The starting design is a 91-residue minibinder that lays two helices and their connecting loop against a head-tail joining protein.

Target: MSGAQIAAEVNAALAEASIATGDGVLTVTLLQPAVQPMSPWDSPAGAPIEHEVNAVISDYPLSMIDDTLIRQGDKRIMVSATGPAPKVNWRVISGGVNYAILRVREIGPGGVALYYELQARV

Starting design: SDEDEEIAKQLLEKLREFVKEFKEASDEGGDYPPNPVAALAMFRIPYRIFKRFAKDNEELLKEAEKLTKEFYKYLARYLRKRRRRRRRKHQ

A model of the two together, with the target as the first chain:
Amino acid sequence: MSGAQIAAEVNAALAEASIATGDGVLTVTLLQPAVQPMSPWDSPAGAPIEHEVNAVISDYPLSMIDDTLIRQGDKRIMVSATGPAPKVNWRVISGGVNYAILRVREIGPGGVALYYELQARV
Amino acid sequence: SDEDEEIAKQLLEKLREFVKEFKEASDEGGDYPPNPVAALAMFRIPYRIFKRFAKDNEELLKEAEKLTKEFYKYLARYLRKRRRRRRRKHQ
Repeated sequence: MSGAQIAAEVNAALAEASIATGDGVLTVTLLQPAVQPMSPWDSPAGAPIEHEVNAVISDYPLSMIDDTLIRQGDKRIMVSATGPAPKVNWRVISGGVNYAILRVREIGPGGVALYYELQARV
Repeated sequence: SDEDEEIAKQLLEKLREFVKEFKEASDEGGDYPPNPVAALAMFRIPYRIFKRFAKDNEELLKEAEKLTKEFYKYLARYLRKRRRRRRRKHQ
């Protein structure tokens, strides 16, 4: 199974959920910081790179909130692997709100990402 | 293949984890997930990928069918609670 087929299944699931409920915006914007130069005398690139990706945003259940690792207001975001692999130093924009990515969990076998699960905080 | 089966088992475990979380949240009366789109997507994404990797593996498919029945049971409870809360707010 190819990465394209996996991405199609994720997109199909998001579309199915949107149609079945009549709800929801099923995308977010990932902000990738400027790329670090390969040489110490090169300048970083300018503005962050924006990536629009298919995703779903949820909260954490109350039983998981412990006020140290997972705090009230943290978002649990499932992101399609069609875009870039998100990293902790990136940000997520949804509905005009800018979230810091605190943790990234890749779901998939070694070397093939199926989707990502993010923990994000304002 | 063995790799496909391993991926399918991994996704089946994700489905179990989510159904357990959803059941527990349903029992507590919270708003997790926050809406029906999130609830359905959180189950359907790993399920659809699982189906592609599980192929004709009857044992895995049977376990997934059991989890699907459990998920829809809890989804029905979630939707009933959500409708009751909306009625009270609009009275």

The binder's first helix sets I7 and L11 against target P109 and L114, while its K14 and E21 form salt bridges with target E117 and R76. Its second helix lines the target's helical face, with I45 among nonpolar side chains and R44, R48 and R52 near target E9 and E16. All structures and outcomes here are model predictions, untested by experiment. Each mutant is made from, and compared with, the best design so far, the incumbent.

Q: Should L11I be considered a gain-of-binding mutant?

A: No, it is predicted to lose binding. Binder L11, in the first helix, rests against target L114, and the mutant has no reliable placement. Isoleucine is just as hydrophobic but branches nearer the backbone, so shape may matter here.

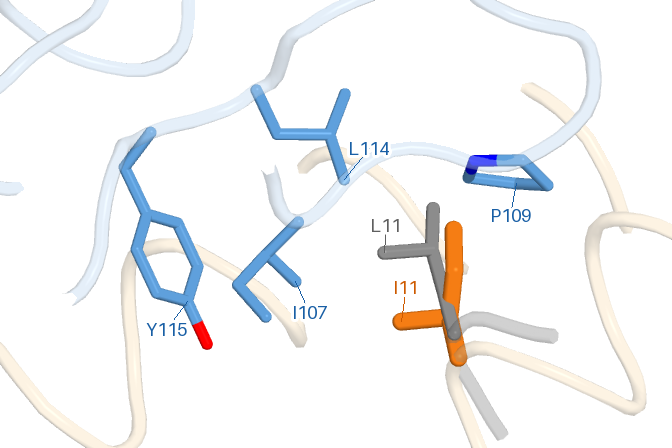
L11I near target L114 and P109, with the old side chain gray, the new one orange and target residues blue. The close-ups each come from a single predicted structure, whose polar contacts are dashed; the text counts only contacts that most of the models share.

Q: What is the expected effect of R48I?

A: It is expected to diminish binding. Binder R48 forms salt bridges with target E9 and E16 and lies against A12 and A13. Isoleucine cannot pair with those acids, which may explain why this mutant finds no dependable pose.

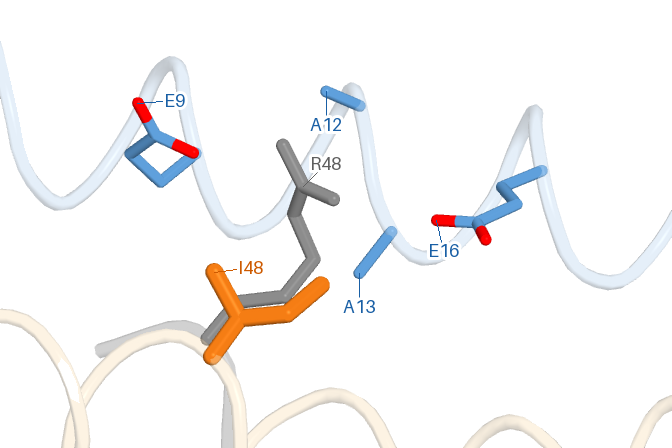
R48I beside target E9, A12, A13 and E16.

Q: Is K14R/R52F an improvement over the incumbent?

A: No, it is predicted to be on par. Binder R14 keeps lysine's salt bridge with target E117, still near the like charges of R76 and R105. Binder F52 retains contact with target M1 but loses E9. New packing by binder Q10 and P46 may compensate.

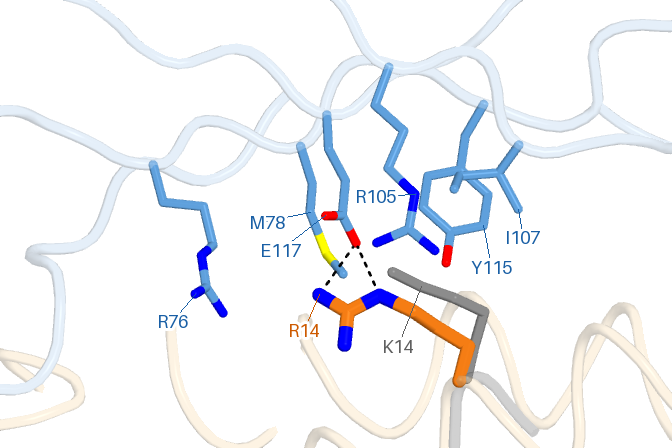
K14R among target R76, R105 and E117.

Q: How would you describe the impact of R44H/I45H?

A: Strongly negative in the model, with no trustworthy pose. The mutations remove binder R44's salt bridge with target E16 and put a polar ring where binder I45 meets target V10, A13, L14, M78 and Y115. Either could be responsible.

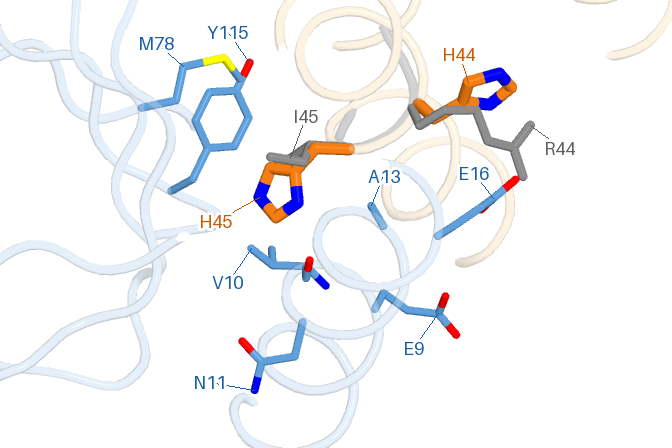
R44H/I45H laid onto the earlier design's pose, near target E16, M78 and Y115.

Q: Does L11A/E21N count as a gain of binding?

A: No, a loss is predicted, and its placement is uncertain. Alanine at binder position 11 offers target L114 little surface, and neutral asparagine at 21 cannot keep the salt bridge with target R76. Their costs cannot be separated.

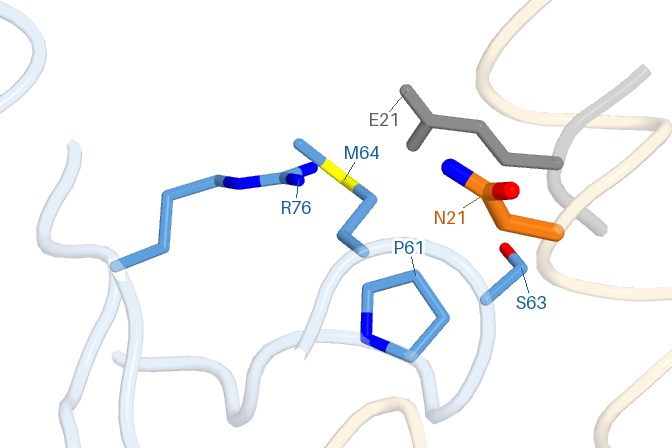
E21N near target R76 and M64.

Q: In short, what should Q10V/R48I do to binding?

A: It is expected to enhance binding, and becomes the incumbent. Binder Q10 only grazes target G108 and P109, whereas valine settles against both. Binder I48 trades arginine's salt bridges for packing against target A13, E16 and A17. Since R48I alone does worse, Q10V makes the difference in this pairing, perhaps by securing the first helix on the target's loop.

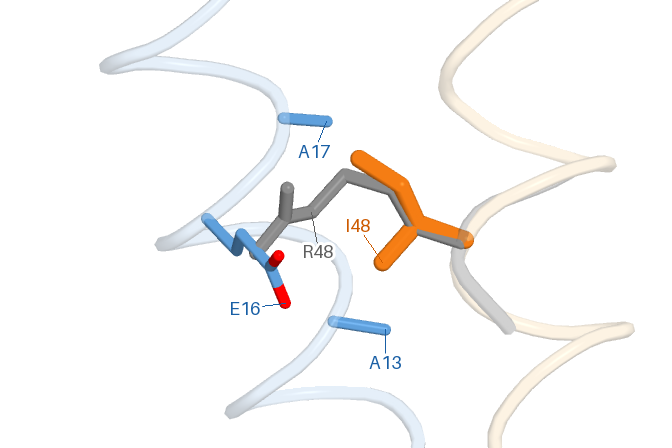
R48I by target A13, E16 and A17, with the old binder laid onto the new pose.

Q: Does P33G improve on the incumbent?

A: Yes, it is a predicted improvement and is carried forward. This binder loop position hardly meets the target, brushing S58 before and D59 and Y60 after. Glycine's flexibility may let its surroundings resettle. Binder Y32 leaves target D59, Y60 and P61, while binder E21 gains packing with target M64, A25 with P61, and E24 a hydrogen bond to S63.

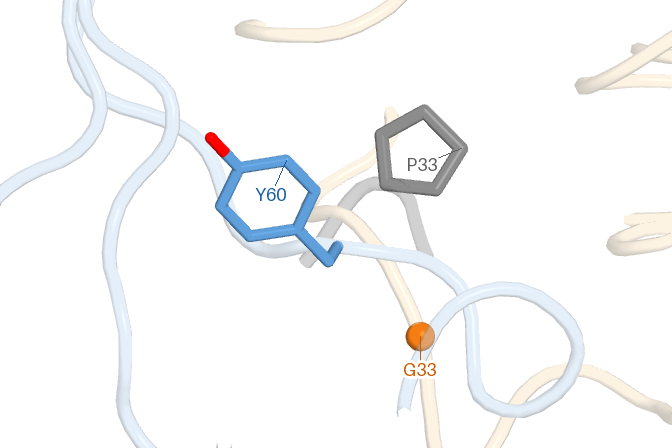
P33G near target Y60, with the old binder laid onto the new pose.

Q: What impact does A38K/I45V have?

A: Negligible, by prediction, so the incumbent stays. Binder K38 keeps alanine's contact with target S58 and adds packing on T21, a salt bridge with D23 and a hydrogen bond to the I57 backbone. Binder V45 holds target L14 and M78, exchanging A17 for Y115. Binder E24 and E28 lose their hydrogen bonds to target S63, possibly cancelling the gains.

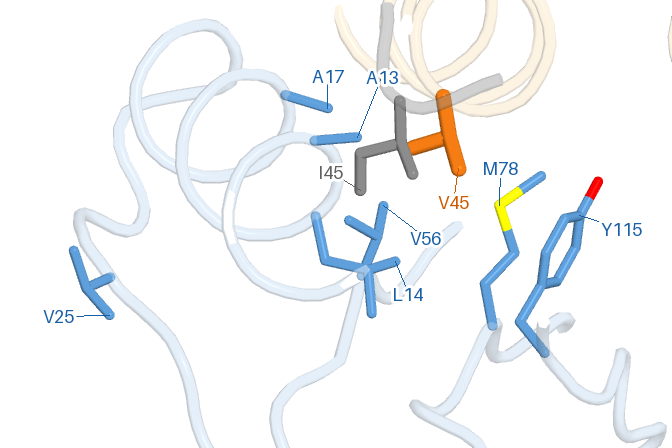
I45V among target L14, A17, M78 and Y115.

Q: Is D31E/M42F a gain-of-binding mutant?

A: No, predicted binding is neutral. Binder loop position 31 has no lasting target contact with either acid. Binder F42 keeps methionine's contacts with target V56, R76 and M78 and adds S58 and I77. These strands seem to accommodate a ring, though the pair brings no net benefit.

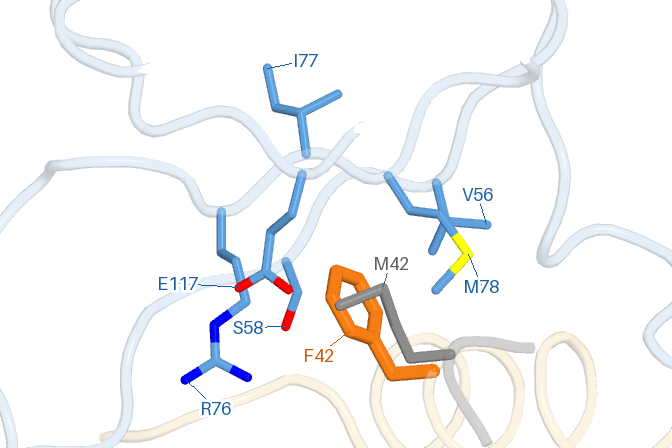
M42F against target V56, S58, R76, I77 and M78.

Q: What effect is expected from K14R/A41T?

A: Enhanced binding is expected, and both mutations join the incumbent. Binder T41 keeps alanine's packing against target T21, G24 and V56, and its hydroxyl adds a hydrogen bond to T21. Binder R14 keeps the salt bridge with target E117 and now packs against it rather than I107. The new hydrogen bond is a plausible contributor, but neither mutation is tested alone.

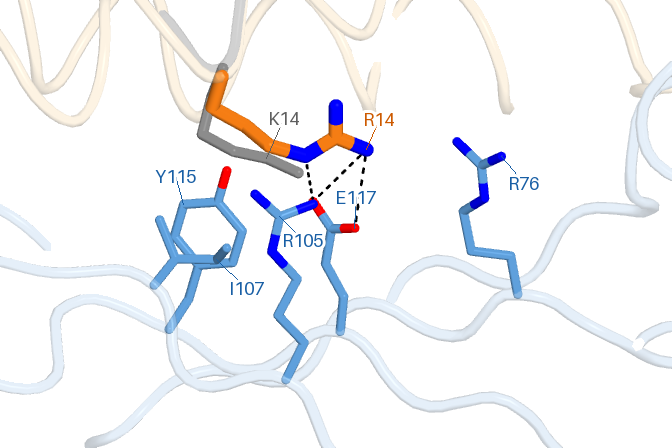
K14R near target R105, I107 and E117.

Q: Is I45V/L79V better than the incumbent?

A: No, the prediction puts them level. Binder V45 still meets target L14 and M78 but no longer A17, and position 79, in the binder's third helix, stays off the interface. A slightly smaller hydrophobe again seems tolerable at 45.

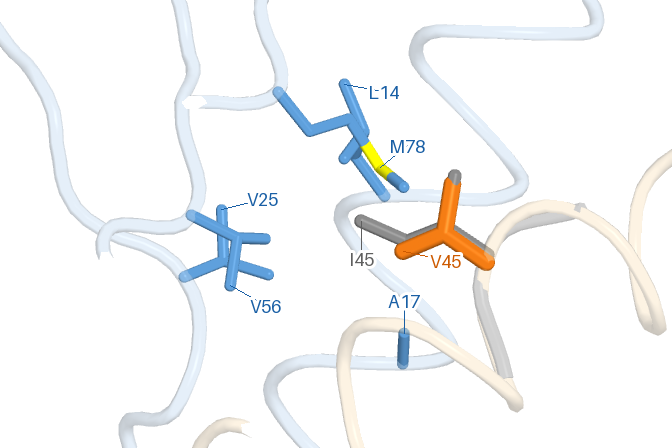
I45V near target L14, A17 and M78.

Q: How would you describe the impact of R14S?

A: Negative, according to the model. Serine at binder position 14 hydrogen-bonds to target Y115 but gives up the salt bridge and packing with E117. Reaching that acid apparently matters more than escaping the positive charges of target R76 and R105.

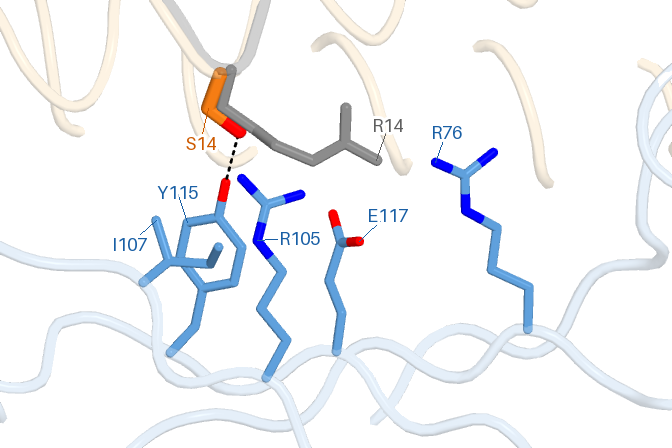
R14S among target R76, R105, Y115 and E117.

Q: Should M42L be considered a gain of binding?

A: No, a large loss is predicted. Binder L42 retains target V56 and M78 but loses S58 and R76, and binder E24's hydrogen bond to target S63 disappears. Methionine and phenylalanine both reach further than leucine, suggesting that this site needs reach as well as hydrophobicity.

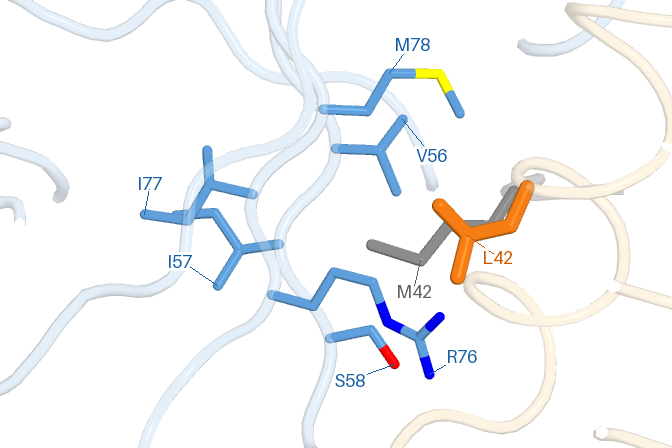
M42L near target V56, S58, R76 and M78.

Q: Briefly, what is the expected effect of E17W/I45K?

A: It is expected to diminish binding sharply, leaving no credible pose. Tryptophan removes binder E17's salt bridge with target R105, and lysine brings a charge to where binder I45 meets target L14, A17 and M78. Burying charge is usually costly, but either mutation may be to blame.

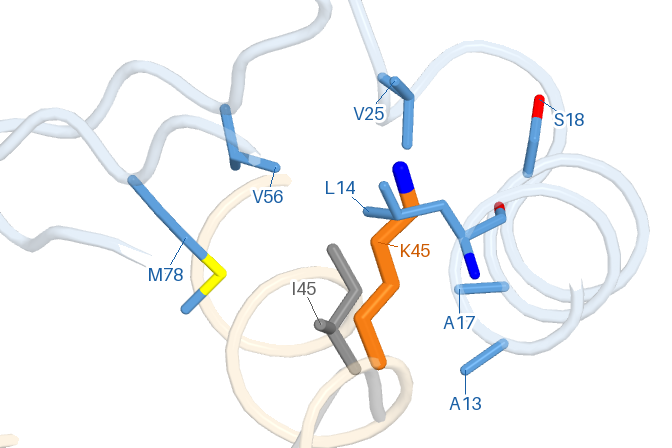
I45K laid onto the earlier design's pose, by target L14, A17 and M78.

Q: Does P34E improve on the incumbent?

A: No, it is a big predicted step backward. Binder P34 lies against target P61, whereas glutamate merely skims D59, another acid. Binder E24 and A25 also lose target S63 and P61. Proline's rigid ring may hold the loop in a shape that supports those contacts.

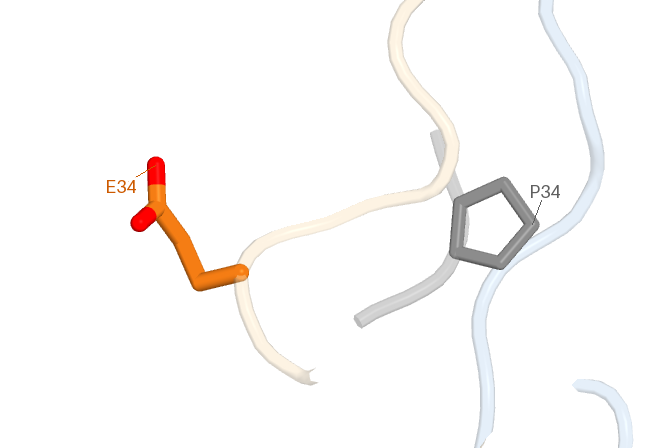
P34E, with the old binder laid onto the new pose.

Q: What is the impact of L11S?

A: Negative in the prediction. The small, polar serine at binder position 11 scarcely reaches target L114, and binder P46 and I49 lose target Y115 and A13. Together with the isoleucine and alanine mutants, this suggests that both leucine's bulk and its shape count.

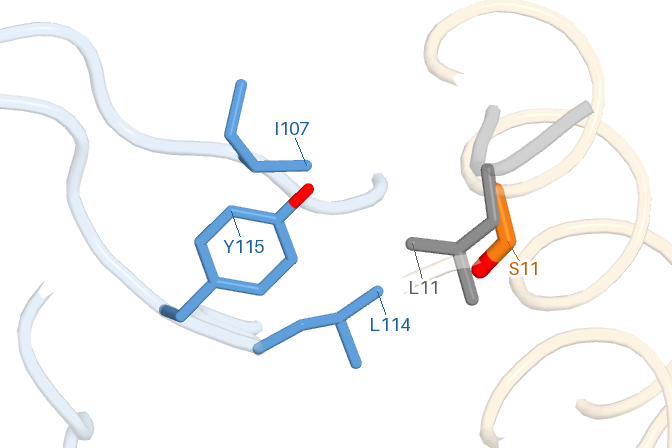
L11S near target I107, L114 and Y115.

Q: Does E21Q/P46T gain binding?

A: No, it is predicted to lose a great deal. Binder Q21 still touches target M64, but the salt bridge with R76 becomes a hydrogen bond. Binder T46 only brushes target M78 and Y115, where proline sits against Y115. Lost charge pairing, looser packing or both could explain this.

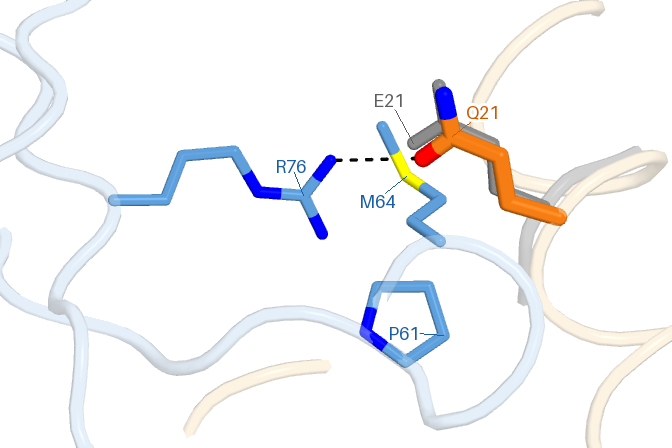
E21Q near target P61, M64 and R76.

Q: What should E6W/E28S do to binding?

A: It is expected to have essentially no effect. Binder W6 extends glutamate's contact with target P109 to G110. Binder S28 gives up packing on target L62 and S63 and the hydrogen bond to the S63 backbone, only grazing L62. The changes may offset each other, or both may matter little.

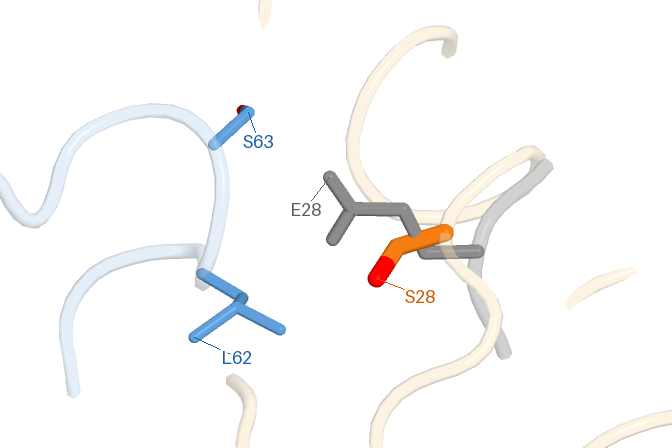
E28S beside target L62 and S63.

The best design overall carries Q10V/K14R/P33G/A41T/R48I. It is predicted to bind far better than the starting design, with a confidently modelled interface.

Final design: SDEDEEIAKVLLERLREFVKEFKEASDEGGDYGPNPVAALTMFRIPYIIFKRFAKDNEELLKEAEKLTKEFYKYLARYLRKRRRRRRRKHQ

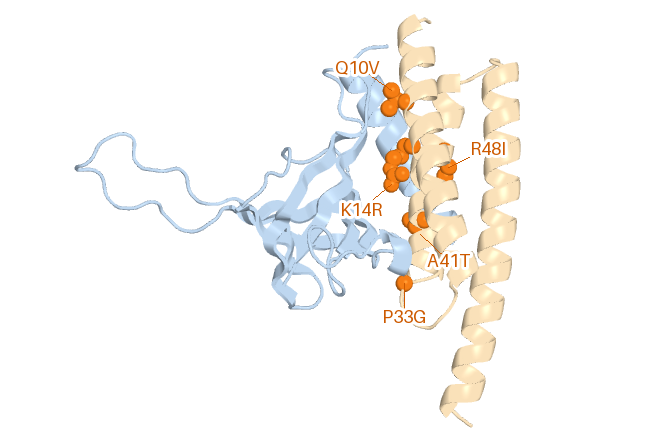
The final complex, with the target pale blue, the binder pale orange and side chains that differ from the start as orange spheres.

The predictions favor nonpolar packing along both binder helices. In the first, that means valine at 10 against target G108 and P109, and leucine at 11 against L114. In the second, it means a far-reaching hydrophobe at 42 across target V56, S58, R76 and M78, and isoleucine or valine at 45 against L14 and M78. Isoleucine at binder 48 suits the target's helical face when accompanied by V10.

Around this packing, they favor a long, positive side chain at binder 14 for target E117, and glutamates at binder 17 and 21 for target R105 and R76, although those acids are replaced only in double mutants. Threonine at binder 41 offers target T21 a hydrogen bond, and the binder's loop does best with glycine at 33 and proline at 34.

They disfavor isoleucine or small residues at binder 11, serine at 14, glutamate at 34 and leucine at 42. On the weaker evidence of paired mutations, polar or charged residues at 45 and threonine in place of P46 are also best avoided.